Substitutions in a minibinder against a bacterial nuclear transport factor 2 family protein

Target sequence: MRIQVTSVVEKYIDAVRRNDPKNLPIHPEVIGVFPMNTYQGAVAFIEATERFARIVKHIEIIRLVVDGEHCVALLNIDTTFGTIPFAEHIHVVDGQIVSVRGYYDPRPMLVGQT

Starting binder sequence: MAAFVYDPSLSLEERLEQHKRNLSQSRAPVLQYFAYVGGIANAHLAGEIDEEEYAELVRILDEFERAMLERARRQQ

This is the structural model for those sequences.
Amino acid sequence: MRIQVTSVVEKYIDAVRRNDPKNLPIHPEVIGVFPMNTYQGAVAFIEATERFARIVKHIEIIRLVVDGEHCVALLNIDTTFGTIPFAEHIHVVDGQIVSVRGYYDPRPMLVGQT
Amino acid sequence: MAAFVYDPSLSLEERLEQHKRNLSQSRAPVLQYFAYVGGIANAHLAGEIDEEEYAELVRILDEFERAMLERARRQQ
């Protein structure tokens, strides 16, 4: 199961890089929890991912930490508005993403606005 | 930053104007934009806003995104 979780997580990160999330194995009732809002269901999750992907220039994977069905991806995401250190907790059940929780520091984007 | 709030006491036109104002006046426009992306999706799922209002809000967000990205590009 560790290999399956890693494979799904790498697909997720690659989908953001390429702005192609529609083919991700996403549970219909997926929940996305981010500092700005919560996204319920696959339609909302995919649309939000597409909108985020449009501002992404590069994603560096620092480390993937896997424990059973859970992965924490430590990332540096280079966006149009600055580089964001980003941690994502991704839960994969039966090869499907059932939840994503994003943790990031918004201060680089706030400072760039002054 | 203003959370997305559906106010049923306002007309559709008044709600759309309020949302445009909240977006344009934000001191943190990128964060405000994504808060609205989530808020609009949640309000639509909950049945608070209908398909017409949802479509108008999506168009407002698309215009805001375009302007936001153009501003960032000019600052290069």

All structures and binding outcomes below were predicted computationally, and none was measured.

(1) Predicted affinity after changing binder glycine 38 and leucine 61 to threonines fell far below that of the starting design, which remained the current lead. No reliable complex was obtained. Gly38, in helix 2, had only grazed target Asn37 and Tyr39, and Leu61, in helix 3, target Arg51. Threonine may not have fitted the space left by glycine.

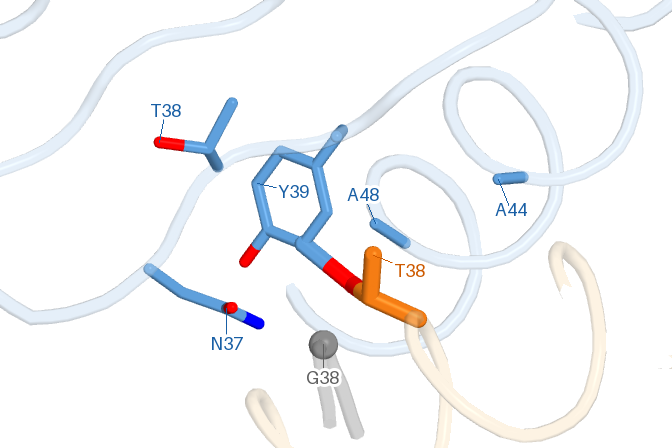
Glycine 38 to threonine near target Asn37 and Tyr39, with old side chains gray, new ones orange and target residues blue. The close-ups each come from a single predicted structure, whose polar contacts are dashed; the text follows the consensus of the predictions, so the two can differ.

(2) Changing arginine 27 to glutamate, leucine 45 to arginine, valine 58 to glutamine and leucine 69 to lysine raised predicted affinity, and all were carried forward. Arg45 added a salt bridge to target Glu29 and a hydrogen bond to the target Gln40 backbone. Gln58 hydrogen-bonded to target Arg51, which valine had scarcely reached. Lys69 traded packing on target Phe81 for a bond to the target Arg54 backbone. These polar contacts plausibly suited the charged surface.

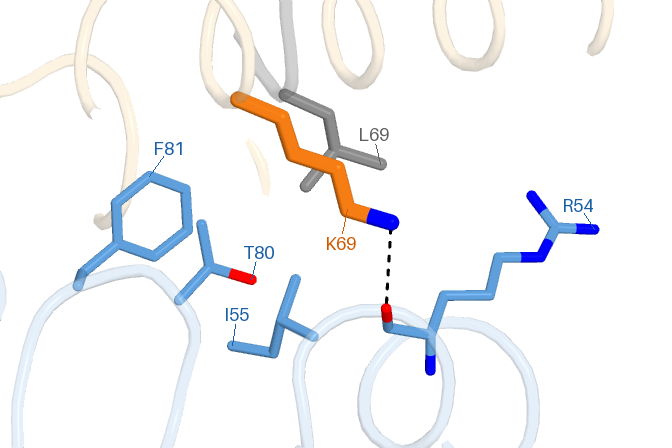
Leucine 69 to lysine, with target Arg54, Thr80 and Phe81.

(3) Substituting tyrosine 33 to phenylalanine, phenylalanine 34 to tyrosine, alanine 41 to asparagine and asparagine 42 to serine greatly weakened predicted affinity and left the pose uncertain. Phe33 lacked the hydroxyl for hydrogen bonding to target Arg51, while Tyr34 brought one to a largely nonpolar site formed by target Met36, Phe52 and Ile55. Serine was perhaps too short to reproduce the bonds of Asn42 to target Asn37 and Thr38.

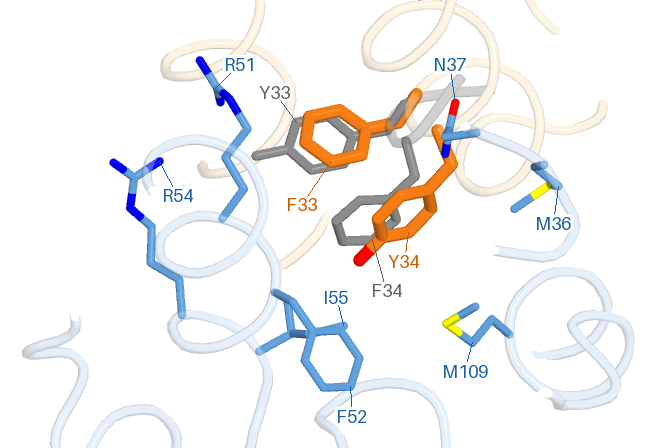
Phenylalanine 34 to tyrosine and tyrosine 33 to phenylalanine, with target Met36, Arg51, Phe52 and Ile55.

(4) Modelled binding with valine 30 to tryptophan, phenylalanine 34 to isoleucine and aspartate 62 to tyrosine was severely impaired, with no dependable pose. Val30 had nestled against target Phe81 and Met109, where tryptophan may have been too bulky. Tyrosine could not replace the salt bridges from Asp62 to target Arg51 and Arg54.

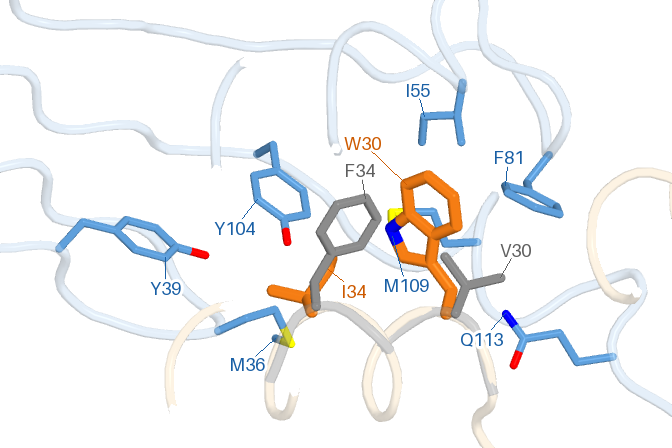
Phenylalanine 34 to isoleucine and valine 30 to tryptophan, overlaid on the earlier pose near target Met36, Ile55, Phe81 and Met109.

(5) Predicted affinity after phenylalanine 34 to histidine, aspartate 62 to lysine and glutamate 65 to tyrosine stood far below that of the current lead. The binder could not be placed confidently. Both acids had paired with target Arg51 and Arg54, which would be expected to repel lysine, and histidine made position 34 more polar.

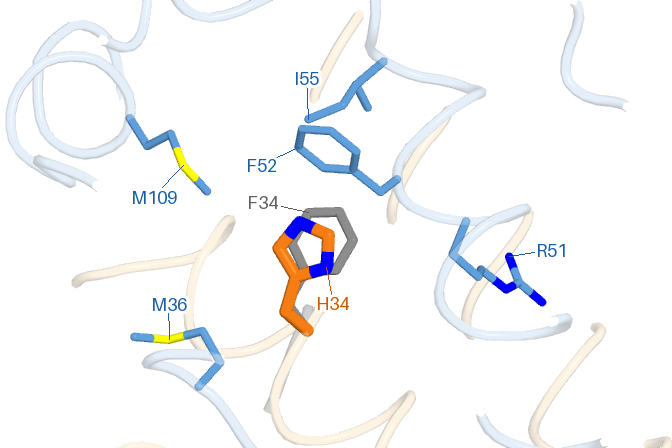
Phenylalanine 34 to histidine, overlaid on the earlier pose near target Met36, Phe52 and Ile55.

(6) Changing proline 29 to serine, valine 30 to tyrosine, valine 37 to tryptophan and glycine 39 to asparagine sharply lowered predicted affinity and gave no trustworthy complex. Val37 had rested against target Ala48 and Arg51. Large rings there and at position 30 may have held helix 2 away from the target.

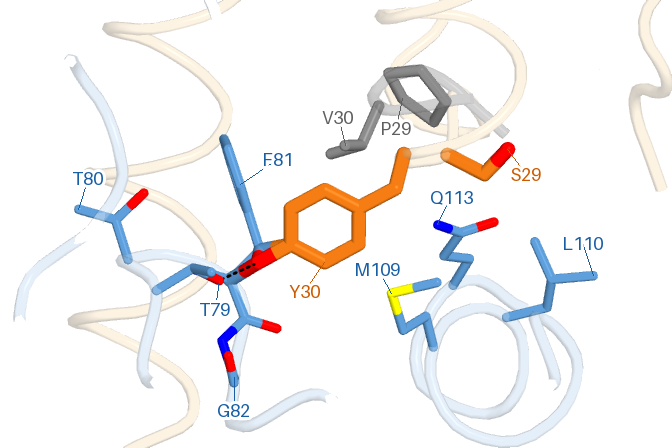
Valine 30 to tyrosine and proline 29 to serine, with target Phe81, Met109 and Gln113.

(7) Substituting glutamate 27 to arginine and glutamate 65 to asparagine markedly weakened predicted affinity, again without a reliable pose. Loop residue 27 had only brushed target Gln113, so the likelier cause was the loss of the Glu65 charge opposite target Arg51 and Arg54.

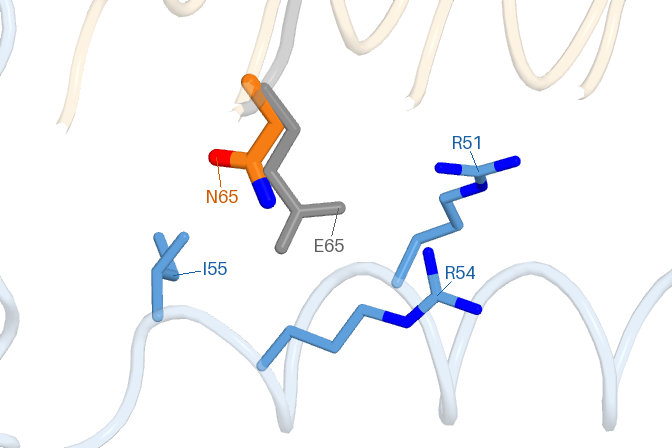
Glutamate 65 to asparagine, overlaid on the earlier pose near target Arg51 and Arg54.

(8) Modelled binding with glutamate 27 to methionine and tyrosine 54 to histidine improved, and this design became the current lead. Met27 made no lasting contact. His54, in helix 3, kept the hydrogen bond that tyrosine had made to target Glu47, and binder Gln58 now bonded to that glutamate too. The smaller ring may have allowed a closer approach.

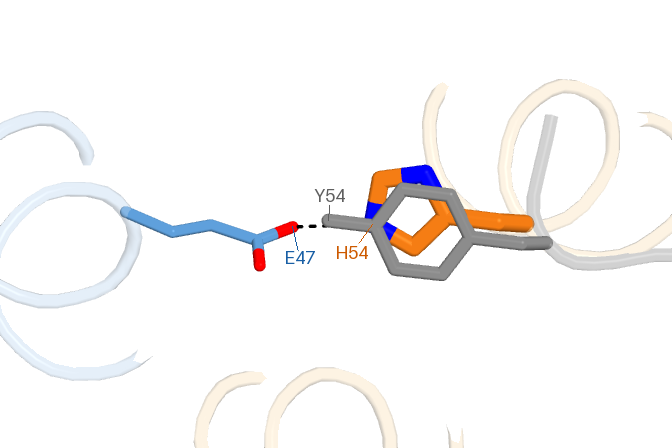
Tyrosine 54 to histidine, with target Glu47.

(9) Predicted affinity after alanine 35 to valine, arginine 45 to glutamate and methionine 68 to leucine rose above that of the current lead, and all were retained. Glu45 gave up the salt bridge to target Glu29 but hydrogen-bonded to the backbone of target Val43 and Ala44. These residues begin a helix, where exposed amide groups typically welcome a carboxylate. Binder His44 also gained a bond to target Glu47, while contacts at positions 35 and 68 were unchanged.

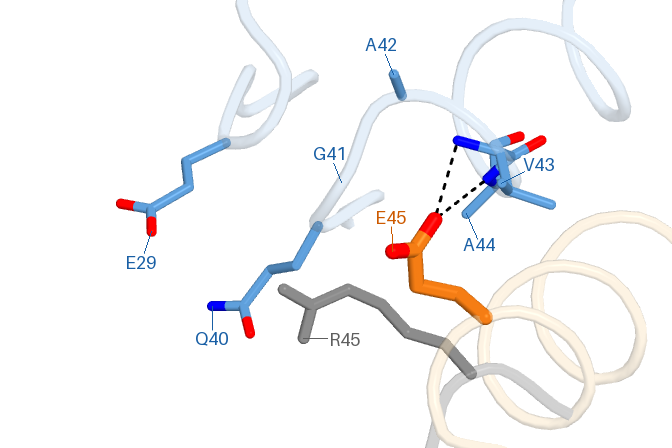
Arginine 45 to glutamate, with target Glu29, Gln40, Val43 and Ala44.

(10) Changing glutamate 45 to phenylalanine, leucine 68 to valine and lysine 69 to arginine lowered predicted affinity substantially. Phe45 touched only target Gln40 and could not accept the backbone hydrogen bonds, a probable source of the decline. Binder Ala41 and His44 lost contact with target Glu47, and Arg69 no longer lay against target Thr80.

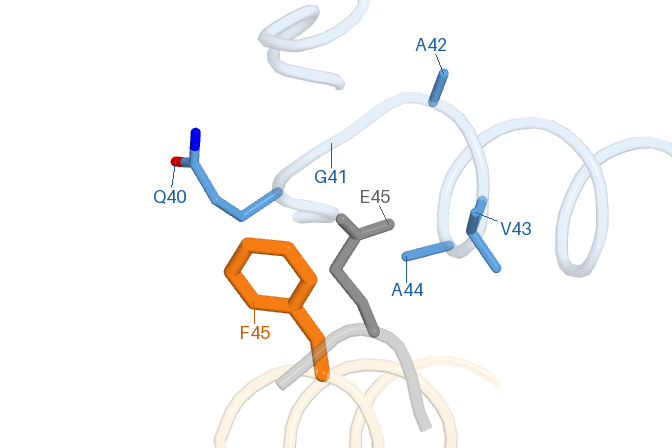
Glutamate 45 to phenylalanine, with target Gln40, Val43 and Ala44.

(11) Substituting methionine 27 to histidine, tyrosine 33 to tryptophan, histidine 54 to arginine and alanine 72 to tryptophan greatly weakened predicted affinity. Trp72 extended beyond target Phe81 to Met109 and Val111. However, Trp33 lost the hydrogen bond to target Arg51, and neither Arg54 nor Gln58 of the binder bonded to target Glu47. The added packing apparently did not compensate.

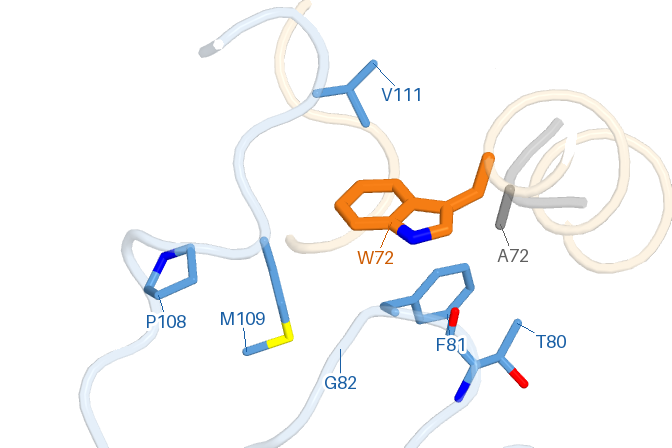
Alanine 72 to tryptophan, with target Thr80, Phe81, Met109 and Val111.

(12) Modelled binding with phenylalanine 34 to valine, asparagine 42 to valine and leucine 68 to tyrosine was strongly impaired. The binder shifted, and Val34 met target Phe52 instead of Met36 and Ile55. Val42 could not keep the hydrogen bonds to the backbone of target Thr38 and Gln40. Losing these anchors may have let the pose slip.

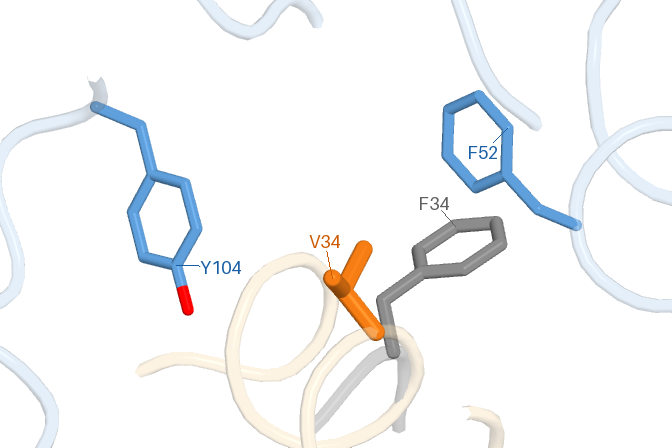
Phenylalanine 34 to valine near target Phe52 and Tyr104, with the old binder overlaid on the new pose.

(13) Predicted affinity after valine 30 to tryptophan and glutamine 58 to lysine stood far below that of the current lead. Trp30 reached target Ile55 and Gln113 but left Met109, and binder Leu68 lost target Phe81, suggesting crowding. Lys58 kept only a backbone hydrogen bond to target Arg51, forfeiting the side-chain bonds to target Glu47 and Arg51.

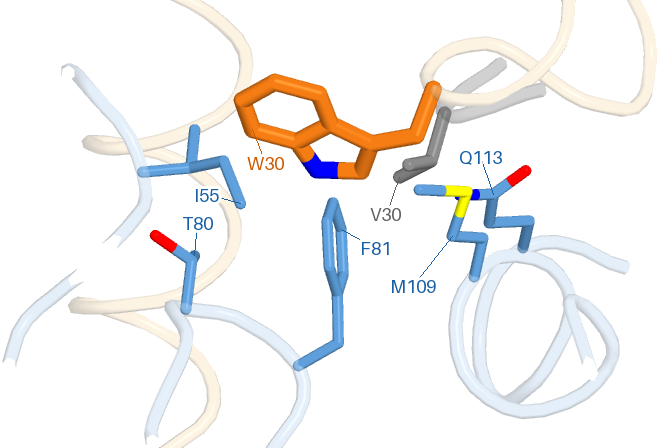
Valine 30 to tryptophan, with target Ile55, Phe81, Met109 and Gln113.

(14) Changing valine 30 to tryptophan and valine 37 to aspartate sharply lowered predicted affinity. Asp37 gained a salt bridge to target Arg51 but lost contact with target Ala48. Binder Leu68, Lys69 and Ala72 came away from target Thr80 and Phe81, consistent with Trp30 wedging helix 3 off that loop.

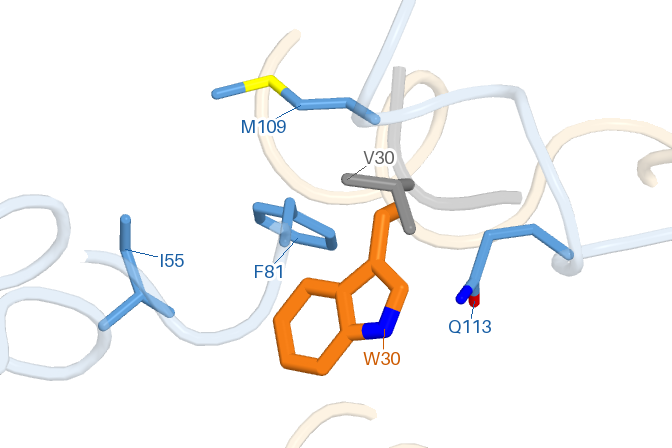
Valine 30 to tryptophan, with target Ile55, Phe81 and Met109.

(15) Substituting phenylalanine 34 to arginine and glutamate 45 to arginine severely weakened predicted affinity, and no credible pose emerged. Arginine had been tolerated at position 45 earlier, so the likelier cause was a charge at position 34, against nonpolar target Met36 and Ile55.

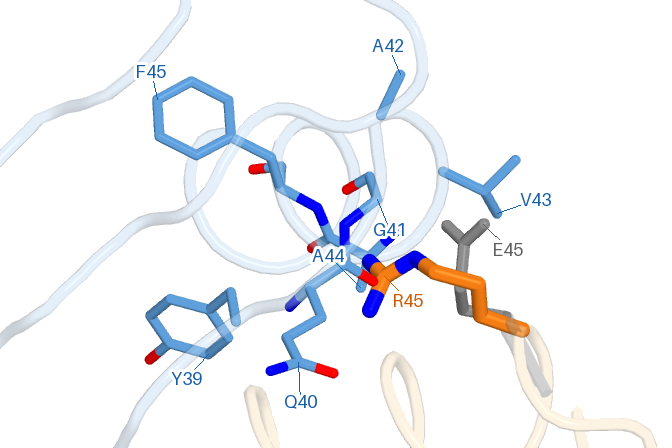
Glutamate 45 to arginine, overlaid on the earlier pose near target Gln40, Val43 and Ala44.

(16) Modelled binding with histidine 54 to phenylalanine and leucine 68 to methionine was impaired. Met68 contacted target Phe81 as leucine had. Phe54 lay against target Glu47 but could not hydrogen-bond to it, and binder Gln58 lost its bond there too, which probably accounted for the decline.

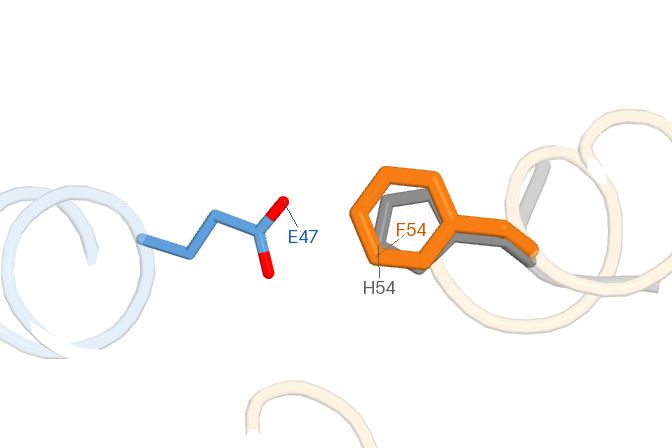
Histidine 54 to phenylalanine, with target Glu47.

Design 9 was the best overall, with a confidently modelled interface and predicted affinity far above that of the starting design. It carried Met27, Val35, Glu45, His54, Gln58, Leu68 and Lys69.

Final binder sequence: MAAFVYDPSLSLEERLEQHKRNLSQSMAPVLQYFVYVGGIANAHEAGEIDEEEHAELQRILDEFERALKERARRQQ

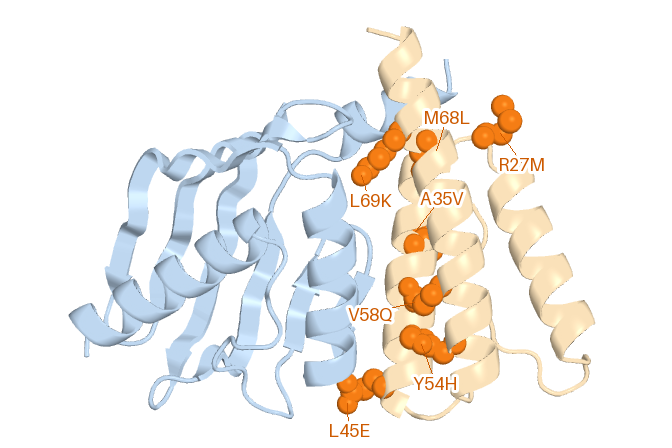
The final complex, with the target pale blue, the binder pale orange and side chains that differ from the start as orange spheres.

Because no substitution was tested alone, preferences at individual positions remained inferences. On the nonpolar surface, the predictions favored binder Phe34 against target Met36 and Ile55, compact valines at 30 and 37, and Leu68 and Ala72 against target Phe81. Opposite target Arg51 and Arg54, they favored acids at binder positions 62 and 65, supported by hydrogen bonds from Tyr33 and Gln58. Target Glu47 was best served by hydrogen-bonding partners, namely binder His44, His54 and Gln58, and the exposed target backbone by binder Asn42, Glu45 and Lys69. The predictions disfavored designs that replaced Phe34, put large rings at 30 or 37, removed the acids or traded hydrogen bonds for extra bulk.